The target is a MaoC-like domain-containing protein from Pseudomonadota: MPCIQNLTFDEIELGQSAALTRTLSRADIDMFAAMSGDVNPAHMDEEFASSDIFHKFIAHGMWGGALISAVLGTELPGPGTIYLGQSLRFLRPIFLGDTVTVRVTVRGKNGNRHRVELDCELKNQDGNVVIEGTAEVVAPTEKICVERPTLPTVEVRRAETEVKPNSPDDQLPEAWQREGA

The starting binder is a nanobody (VHH): QVQLQESGGGLVQAGGSLTLSCAVSGLTNSVDEMGWFRQAPGKEREFVAAILWASGKTYYTDSVKGRFTISRDNAKNTVFLQMNSLKPEDTAVYYCAAEVVLEGTISSGGHEFNYWGQGTQVTVSS

Backbone model:
């Protein structure tokens, strides 16, 4: 198994980048809502989402932000990084089923206190930038190489409601079962 | 099969200019990033410039800032390097590189690109 290996301040170069690609699933939306408490109907309510200006379920904006955090913490600079600050602009919605590529790229380095400024950008499968921003971190000064942890598998269950539908409560609407489709 | 083909190299006098180009073929998805690297005899390959495909943001190594410009033609998946005020120190084989990040994968940082061209020689005479 390859290790998660960081990059120290001295190893980091201008223009260096790291990226990940992820497809937004219904499970991702549910997990983010469950962990954050953000139950905005644009993300959670099929009827509302179908009728609003976007006509589809969209990701929480900070789901995209979490992907930036993942790249900074695991890849560039990786383990030992201290996250100091973040700016984000949300340029386009991320719809259920969209595939985004998150990329962080070294814009600048400041040897005083080993600070690194990175450009951050998410693009969708159509090549459009959906989120842009910057991050400031303190890069590690010592090499770290540890076995890469595996991501857990997670299942999210909806709480039962007291409303009595005509069909069993244990089935999700087809739009909400995208991962299993 | 993804292939990169550089062109535009050659011999030029110090102070002169040269434009390199690199076209990507065989690609089913858009590139995420393209860049140029160079390797002088007896030295390690070094980063020169990169451009992010979606945003068009550009990055340069310090020794070429103000002299080299990277640009792109989105429709043709083609990247260019305009090299002005060339110095003998710029003599090297220049390699085009491209990165495509596949769904569900992580690019593990650095200047490590998935696809590389064969290189084109640039020689700057004094």
């Amino acid at each position: 198994m390859p290790c998660i290996q960081n990059l120290t301040f001295d190893e980091i170069e201008l223009g260096q980048s790291a990226a990940l690609t992820r497809t937004l699933s219904r499970a991702d939306i549910d997990m983010f809502a469950a962990m954050s408490g953000d139950v905005n109907p644009a993300h959670m309510d099929e009827e509302f989402a179908s009728s609003d200006i976007f006509h589809k379920f969209i990701a929480h904006g900070m789901w995209g932000g979490a992907l930036i955090s993942a790249v900074l913490g695991t890849e560039l600079p990786g383990p030992g990084t201290i996250y100091l600050g973040q700016s984000l602009r949300f340029l386009r919605p991320i719809f259920l089923g969209d595939t985004v590529t998150v990329r962080v790229t070294v814009r600048g380095k400041n040897g005083n206190r080993h600070r690194v400024e990175l450009d951050c950008e998410l693009k969708n499968q159509d090549g459009n930038v959906v989120i842009e921003g910057t991050a400031e971190v303190v890069a590690p000064t010592e090499k770290i190489c540890v076995e890469r942890p595996t991501l857990p598998t997670v299942e999210v269950r909806r709480a039962e409601t007291e409303v009595k539908p005509n069909s069993p409560d244990d089935q999700l609407p087809e739009a909400w079962q995208r991962e299993g489709a | 099969q993804v292939q990169l083909q550089e062109s535009g190299g050659g011999l030029v006098q110090a102070g002169g200019s040269l434009t390199l180009s690199c076209a990507v073929s065989g690609l089913t998805n858009s590139v995420d990033e393209m860049g140029w690297f160079r390797q002088a005899p007896g030295k390690e390959r070094e980063f020169v410039a990169a451009i992010l495909w979606a945003s068009g943001k550009t990055y340069y190594t310090d020794s070429v800032k103000g002299r080299f410009t990277i640009s792109r033609d989105n429709a043709k998946n083609t990247v260019f390097l305009q090299m002005n005020s060339l110095k003998p120190e710029d003599t090297a084989v220049y390699y085009c590189a491209a990165e495509v990040v596949l769904e569900g994968t992580i690019s593990s940082g650095g200047h490590e690109f998935n696809y590389w061209g064969q290189g084109t020689q640039v020689t700057v005479s004094s």

The site consists mainly of β-strands. The binder's CDR3 loop pairs backbone to backbone with target Ser17, Ala19 and Thr21, and reaches Glu75 on a target helix. CDR1 and CDR2 meet a charged patch formed by target Arg103, Asp119, Glu121 and Lys123. Numbering is sequential along each chain and follows no antibody scheme.

All structures and binding effects here are computed, with no experimental measurement behind them. Each trial edits the incumbent, the best design so far, and is compared with it.

## Trial 1: Tyr59 and Gly109

The edits are Tyr59 to Asp and Gly109 to Ser. Tyr59 lies against target Gly15, Thr105, Arg107 and Asp119, hydrogen bonding to the last, while Gly109 grazes target Ser17 and Ala18. The result is a large predicted loss, with no reliable binding geometry. Replacing the ring with a negative charge near target Asp119 may be responsible, but the two edits are not separated.

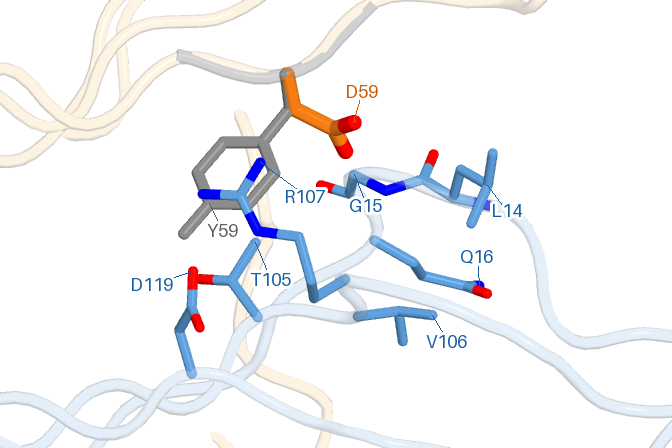
Tyr59 to Asp is overlaid on the earlier pose near target Gly15, Thr105, Arg107 and Asp119, with the old side chain gray, the new one orange and target residues blue. These views use one predicted model apiece and draw its polar contacts as dashes; the text follows the consensus of the predictions, so the two can differ.

## Trial 2: Ile106

Ile106 to Leu alters a side chain resting against target Glu75. By the model, the variant is far less likely to bind. It cannot be placed with confidence, so contacts do not explain why so modest a change costs so much.

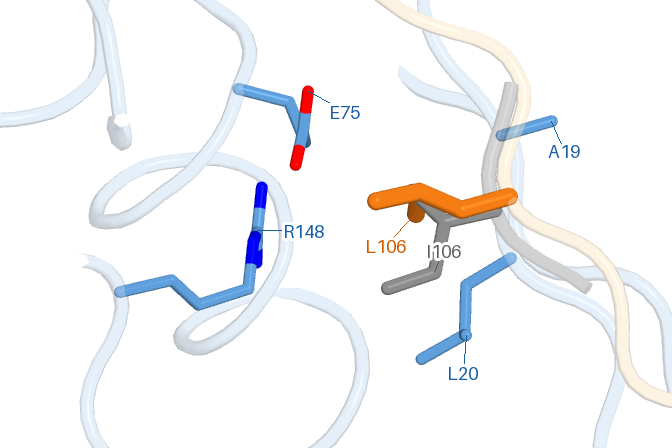
Ile106 to Leu is shown with target Ala19, Leu20, Glu75 and Arg148.

## Trial 3: Ser55 and Leu102

Ser55 to Val accompanies Leu102 to Ile. The serine hydrogen bonds to target Glu121, and the leucine only brushes target Thr21. A large predicted loss follows, leaving the complex ill defined. Valine has no hydroxyl to offer the glutamate, a plausible cause, although either edit could contribute.

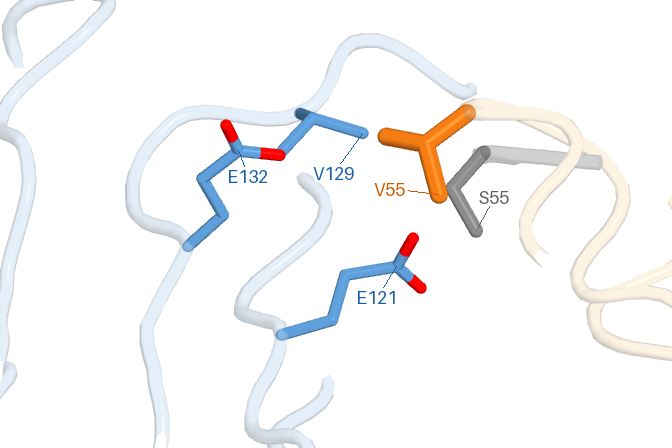
Ser55 to Val appears beside target Glu121, Val129 and Glu132.

## Trial 4: Ser107 and Gly110

Ser107 to Tyr and Gly110 to Thr change residues whose backbones pair with target Ala19 and Ser17, respectively. Together they make binding much less likely, by the model, and no dependable pose emerges. Larger side chains may crowd a loop that needs to lie close to the target strand.

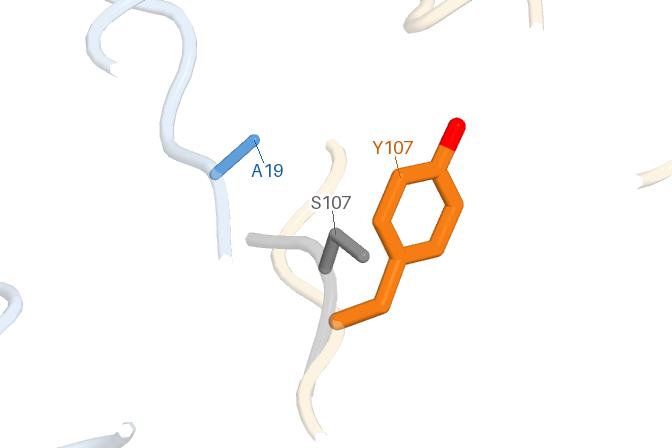
Ser107 to Tyr is drawn with target Ala19.

## Trial 5: Ser107

Ser107 to Gln replaces a residue that both pairs with target Ala19 and nestles against it. This is a predicted loss. The backbone bond survives, and binder Val101 gains contact with target Thr101, but the close fit against Ala19 disappears. A small side chain probably suits this position better.

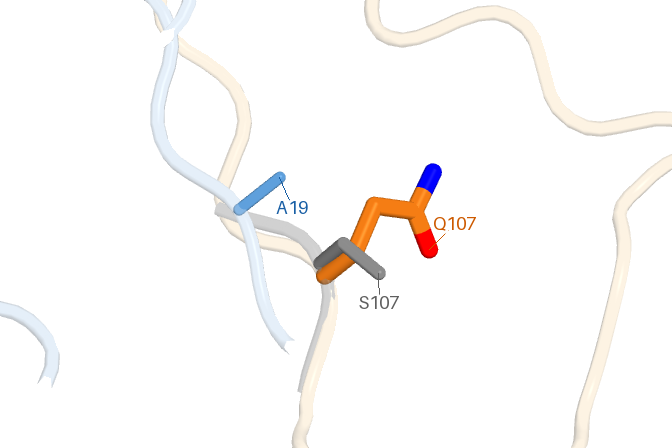
Ser107 to Gln is shown next to target Ala19.

## Trial 6: Leu52

Leu52 to Met changes a CDR2 residue that leans on target Arg103. The model finds this design far less likely to bind and gives it no settled position. Flexible methionine may support the arginine less well than branched leucine does.

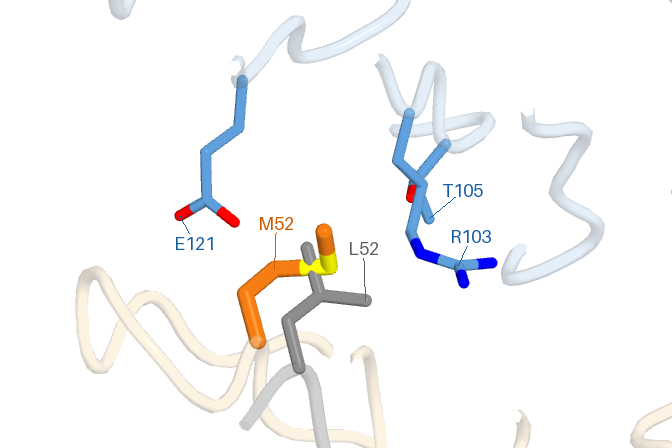
Leu52 to Met appears with target Arg103, Thr105 and Glu121.

## Trial 7: Glu33

Glu33 to Ile replaces a residue that hydrogen bonds to target Ser17 and forms a salt bridge with target Arg103. The edit brings a predicted gain, and the variant becomes the incumbent. Ile33 lies against Arg103, while binder Asp32 takes up a salt bridge to that arginine and fits against both it and target Lys123. The likely benefit is nonpolar cover for the arginine, with a neighbouring acid still balancing its charge.

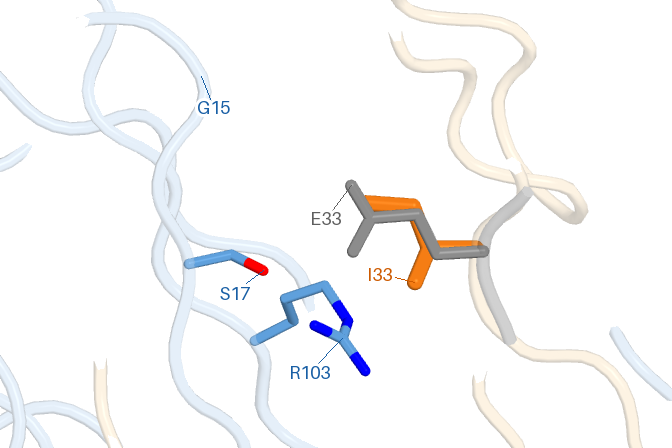
Glu33 to Ile is shown with target Gly15, Ser17 and Arg103.

## Trial 8: Glu103

Glu103 to Leu alters a CDR3 residue hydrogen bonded to target Thr23. Binding becomes less likely, by the model. Leucine contacts target Thr99 instead, which apparently does not make up for the polar bond.

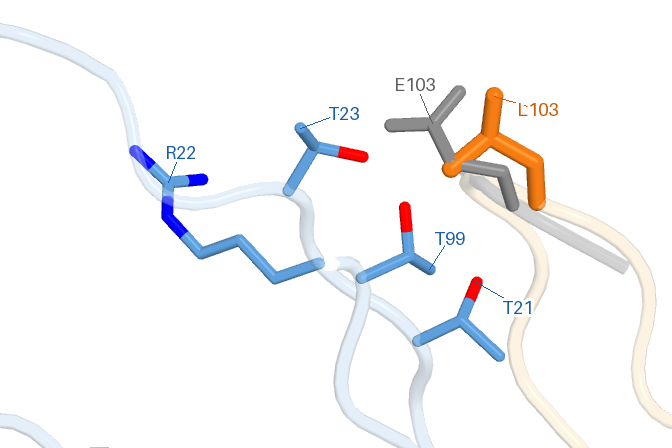
Glu103 to Leu is drawn among target Thr21, Arg22, Thr23 and Thr99.

## Trial 9: Ser55

Ser55 to Ile changes the hydrogen-bond partner of target Glu121, this time alone. The predicted loss is large. Isoleucine meets target Glu132, and binder Lys57 and Tyr59 gain contacts with target Asp119 and Val106, respectively. However, binder Asp32 loses its close packing, and binder Val101 loses its backbone bond to target Thr21. Consistent with the valine variant, this suggests that position 55 needs a small hydrogen-bond donor.

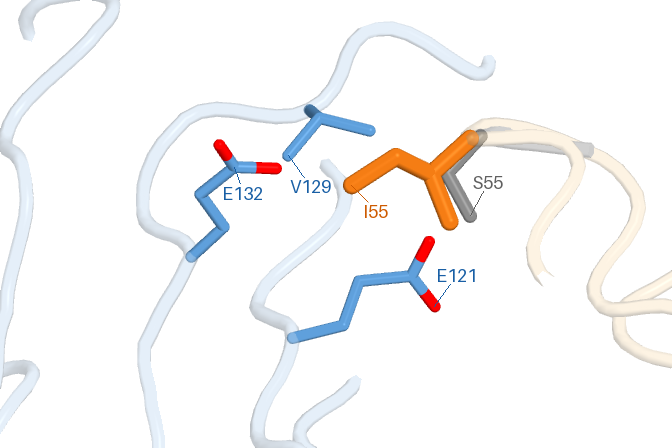
Ser55 to Ile appears beside target Glu121, Val129 and Glu132.

## Trial 10: Tyr59

Tyr59 to Ser replaces the ring that spans target Gly15, Thr105, Arg107 and Asp119. The outcome is a large predicted loss, with an uncertain pose. Serine keeps a hydroxyl but is probably too short to reach Asp119 or cover the surrounding surface. The earlier aspartate variant also lacks this bulk.

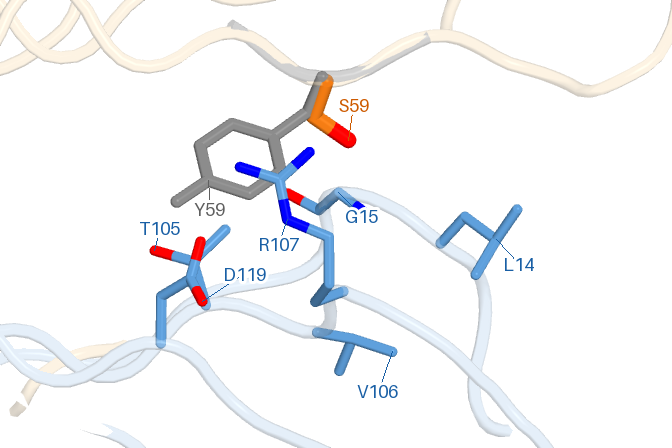
Tyr59 to Ser is overlaid on the earlier pose near target Gly15, Thr105, Arg107 and Asp119.

## Trial 11: Gly104 and Thr105

Gly104 to Thr and Thr105 to Val alter two binder residues that pair with the backbone of target Thr21. The variant is less likely to bind, by the model. Neither new residue keeps a steady hold on the target, and binder Val101 and Glu103 lose their bonds to target Thr21 and Thr23. Binder Asp32 also stops packing against target Arg103. The loop may need glycine's backbone freedom, though neither edit is tested alone.

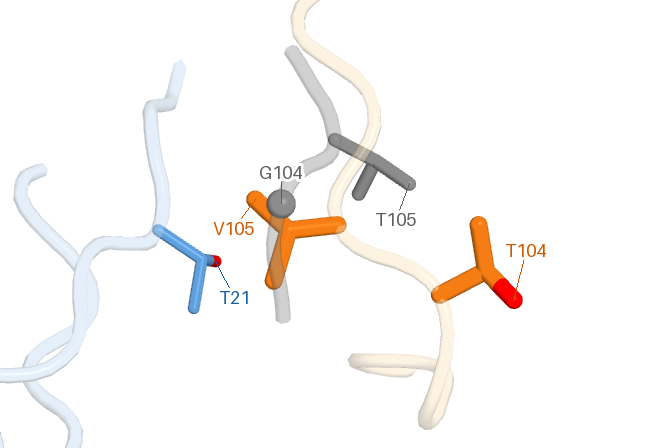
Gly104 to Thr and Thr105 to Val are shown with target Thr21.

## Trial 12: His111

His111 to Phe exchanges a ring that hydrogen bonds to target Glu13 and lies over target Gly15 and Gln16. By the model, this design is more likely to bind, and it becomes the incumbent. Phenylalanine rests against all three residues, although binder Asp32 loses its packing and salt bridge with target Arg103. Covering this surface seems to matter more than the histidine's hydrogen bond.

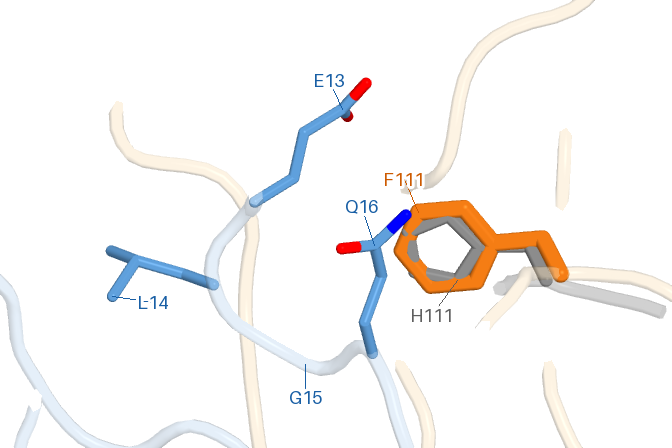
His111 to Phe appears with target Glu13, Leu14, Gly15 and Gln16.

## Trial 13: Asp32

Asp32 to Lys reverses the charge of a residue that contacts target Lys123 and forms a salt bridge with it. A large predicted loss results, and no convincing complex forms. Repulsion from target Lys123 and nearby Arg103 is the likely reason.

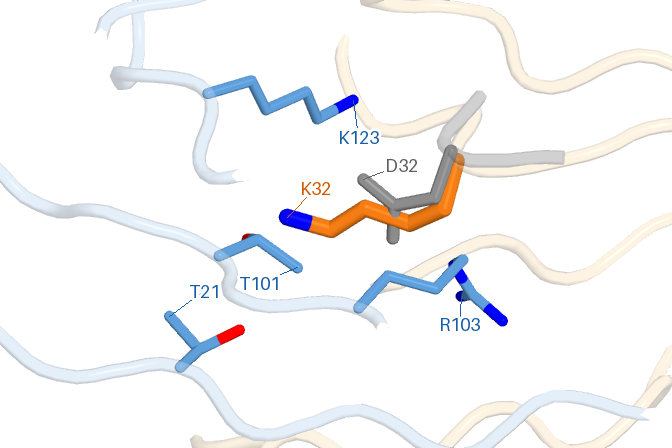
Asp32 to Lys is overlaid on the earlier pose near target Arg103 and Lys123.

## Trial 14: Val31 and Ile106

Val31 to Ile comes with Ile106 to Arg. The valine's backbone bonds to target Lys123, and Ile106 sits against target Glu75. The pair yields a predicted gain, and both edits pass into the incumbent.

Ile31 keeps the backbone bond. Arg106 lies along target Leu20 and Glu75, hydrogen bonds to target Thr74 and forms a salt bridge with Glu75. Elsewhere, binder Glu103 gains packing against target Thr23, while binder Ser107 loses its packing against target Ala19. Arginine's new bonds plausibly outweigh its closeness to the like charge of target Arg148, but the gain cannot be assigned to either edit alone.

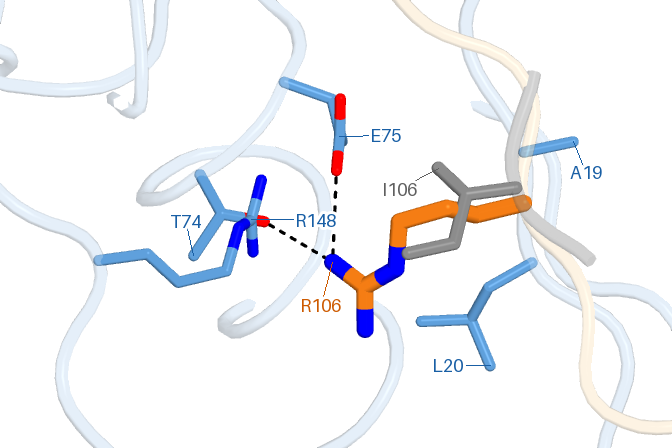
Ile106 to Arg is shown with target Leu20, Thr74, Glu75 and Arg148.

## Trial 15: Arg106 and Ser108

Arg106 to Tyr and Ser108 to Tyr change two partners of target Glu75, one salt bridged and the other hydrogen bonded. The model rates binding as less likely. Tyr106 still lies along target Leu20 and Glu75 but lacks arginine's polar bonds, and Tyr108 only skims the surface. Binder Ser107 and Gly110 regain contacts with the target strand, which seemingly cannot offset the bonds lost at the helix.

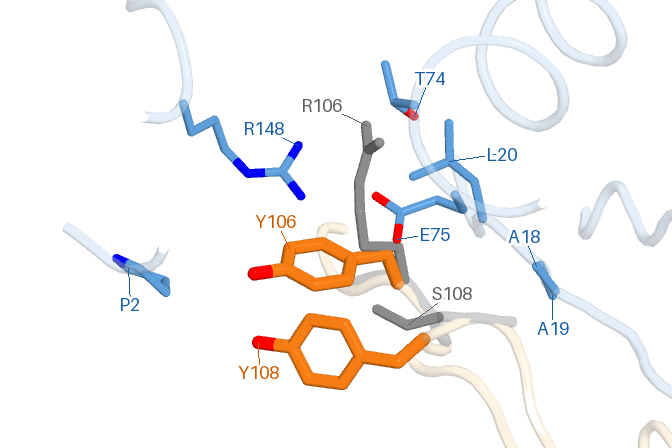
Arg106 to Tyr and Ser108 to Tyr appear with target Ala18, Leu20, Thr74 and Glu75.

## Trial 16: Ser108

Ser108 to Asp replaces the hydroxyl that bonds to target Glu75. The effect is a predicted loss. Aspartate makes only glancing contact with target Leu7, Ala18 and Glu75. Binder Gly109 gains a backbone bond to target Gln16, while binder Glu103 loses its packing against target Thr99. As with tyrosine, the hydrogen bond to Glu75 is gone, and here charge repulsion probably adds to the cost.

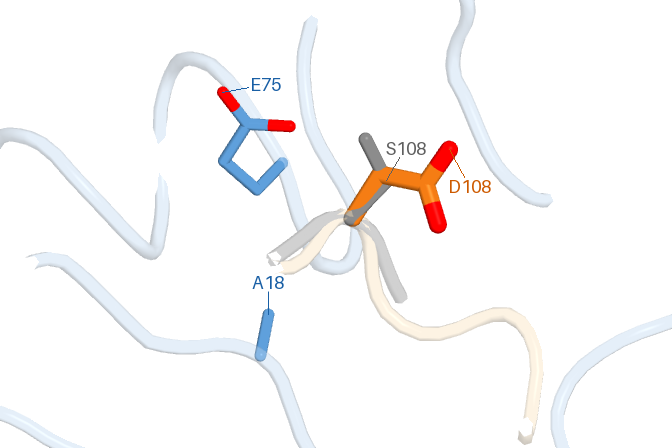
Ser108 to Asp is drawn beside target Ala18 and Glu75.

## The final design

The best design carries Val31 to Ile, Glu33 to Ile, Ile106 to Arg and His111 to Phe. By the model, it is far more likely to bind than the starting nanobody, and its interface is predicted with confidence.

Its sequence is: QVQLQESGGGLVQAGGSLTLSCAVSGLTNSIDIMGWFRQAPGKEREFVAAILWASGKTYYTDSVKGRFTISRDNAKNTVFLQMNSLKPEDTAVYYCAAEVVLEGTRSSGGFEFNYWGQGTQVTVSS

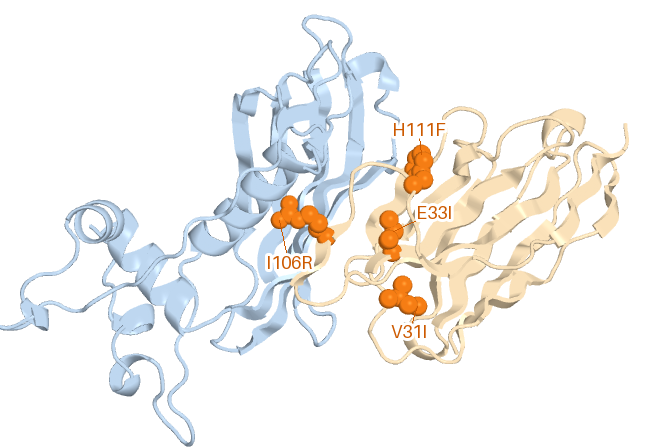
The whole final complex shows the target in pale blue and the binder in pale orange, with side chains that differ from the start as orange spheres.

## What the target asks of a binder

The predictions favor a CDR3 whose backbone pairs with target Ala19 and Thr21, keeping binder Gly104, Thr105 and a small Ser107, with polar Glu103 alongside. At target Glu75, they favor a long, positive side chain at binder position 106, tested only together with Ile31, and a small hydroxyl at 108.

Across the charged patch, the preferred binder has an acid at 32 for target Lys123, a branched nonpolar residue at 33 against target Arg103, and serine at 55 for target Glu121. Aromatic rings at binder positions 59 and 111 cover the surface around target Gly15, with Tyr59 also bonding to target Asp119.

The predictions disfavor placing like charges opposite target Lys123 or Glu75, enlarging the binder's interface serines, and removing its ring at 59. Even conservative edits call for care, since Leu52 to Met and Ile106 to Leu each bring a large predicted loss.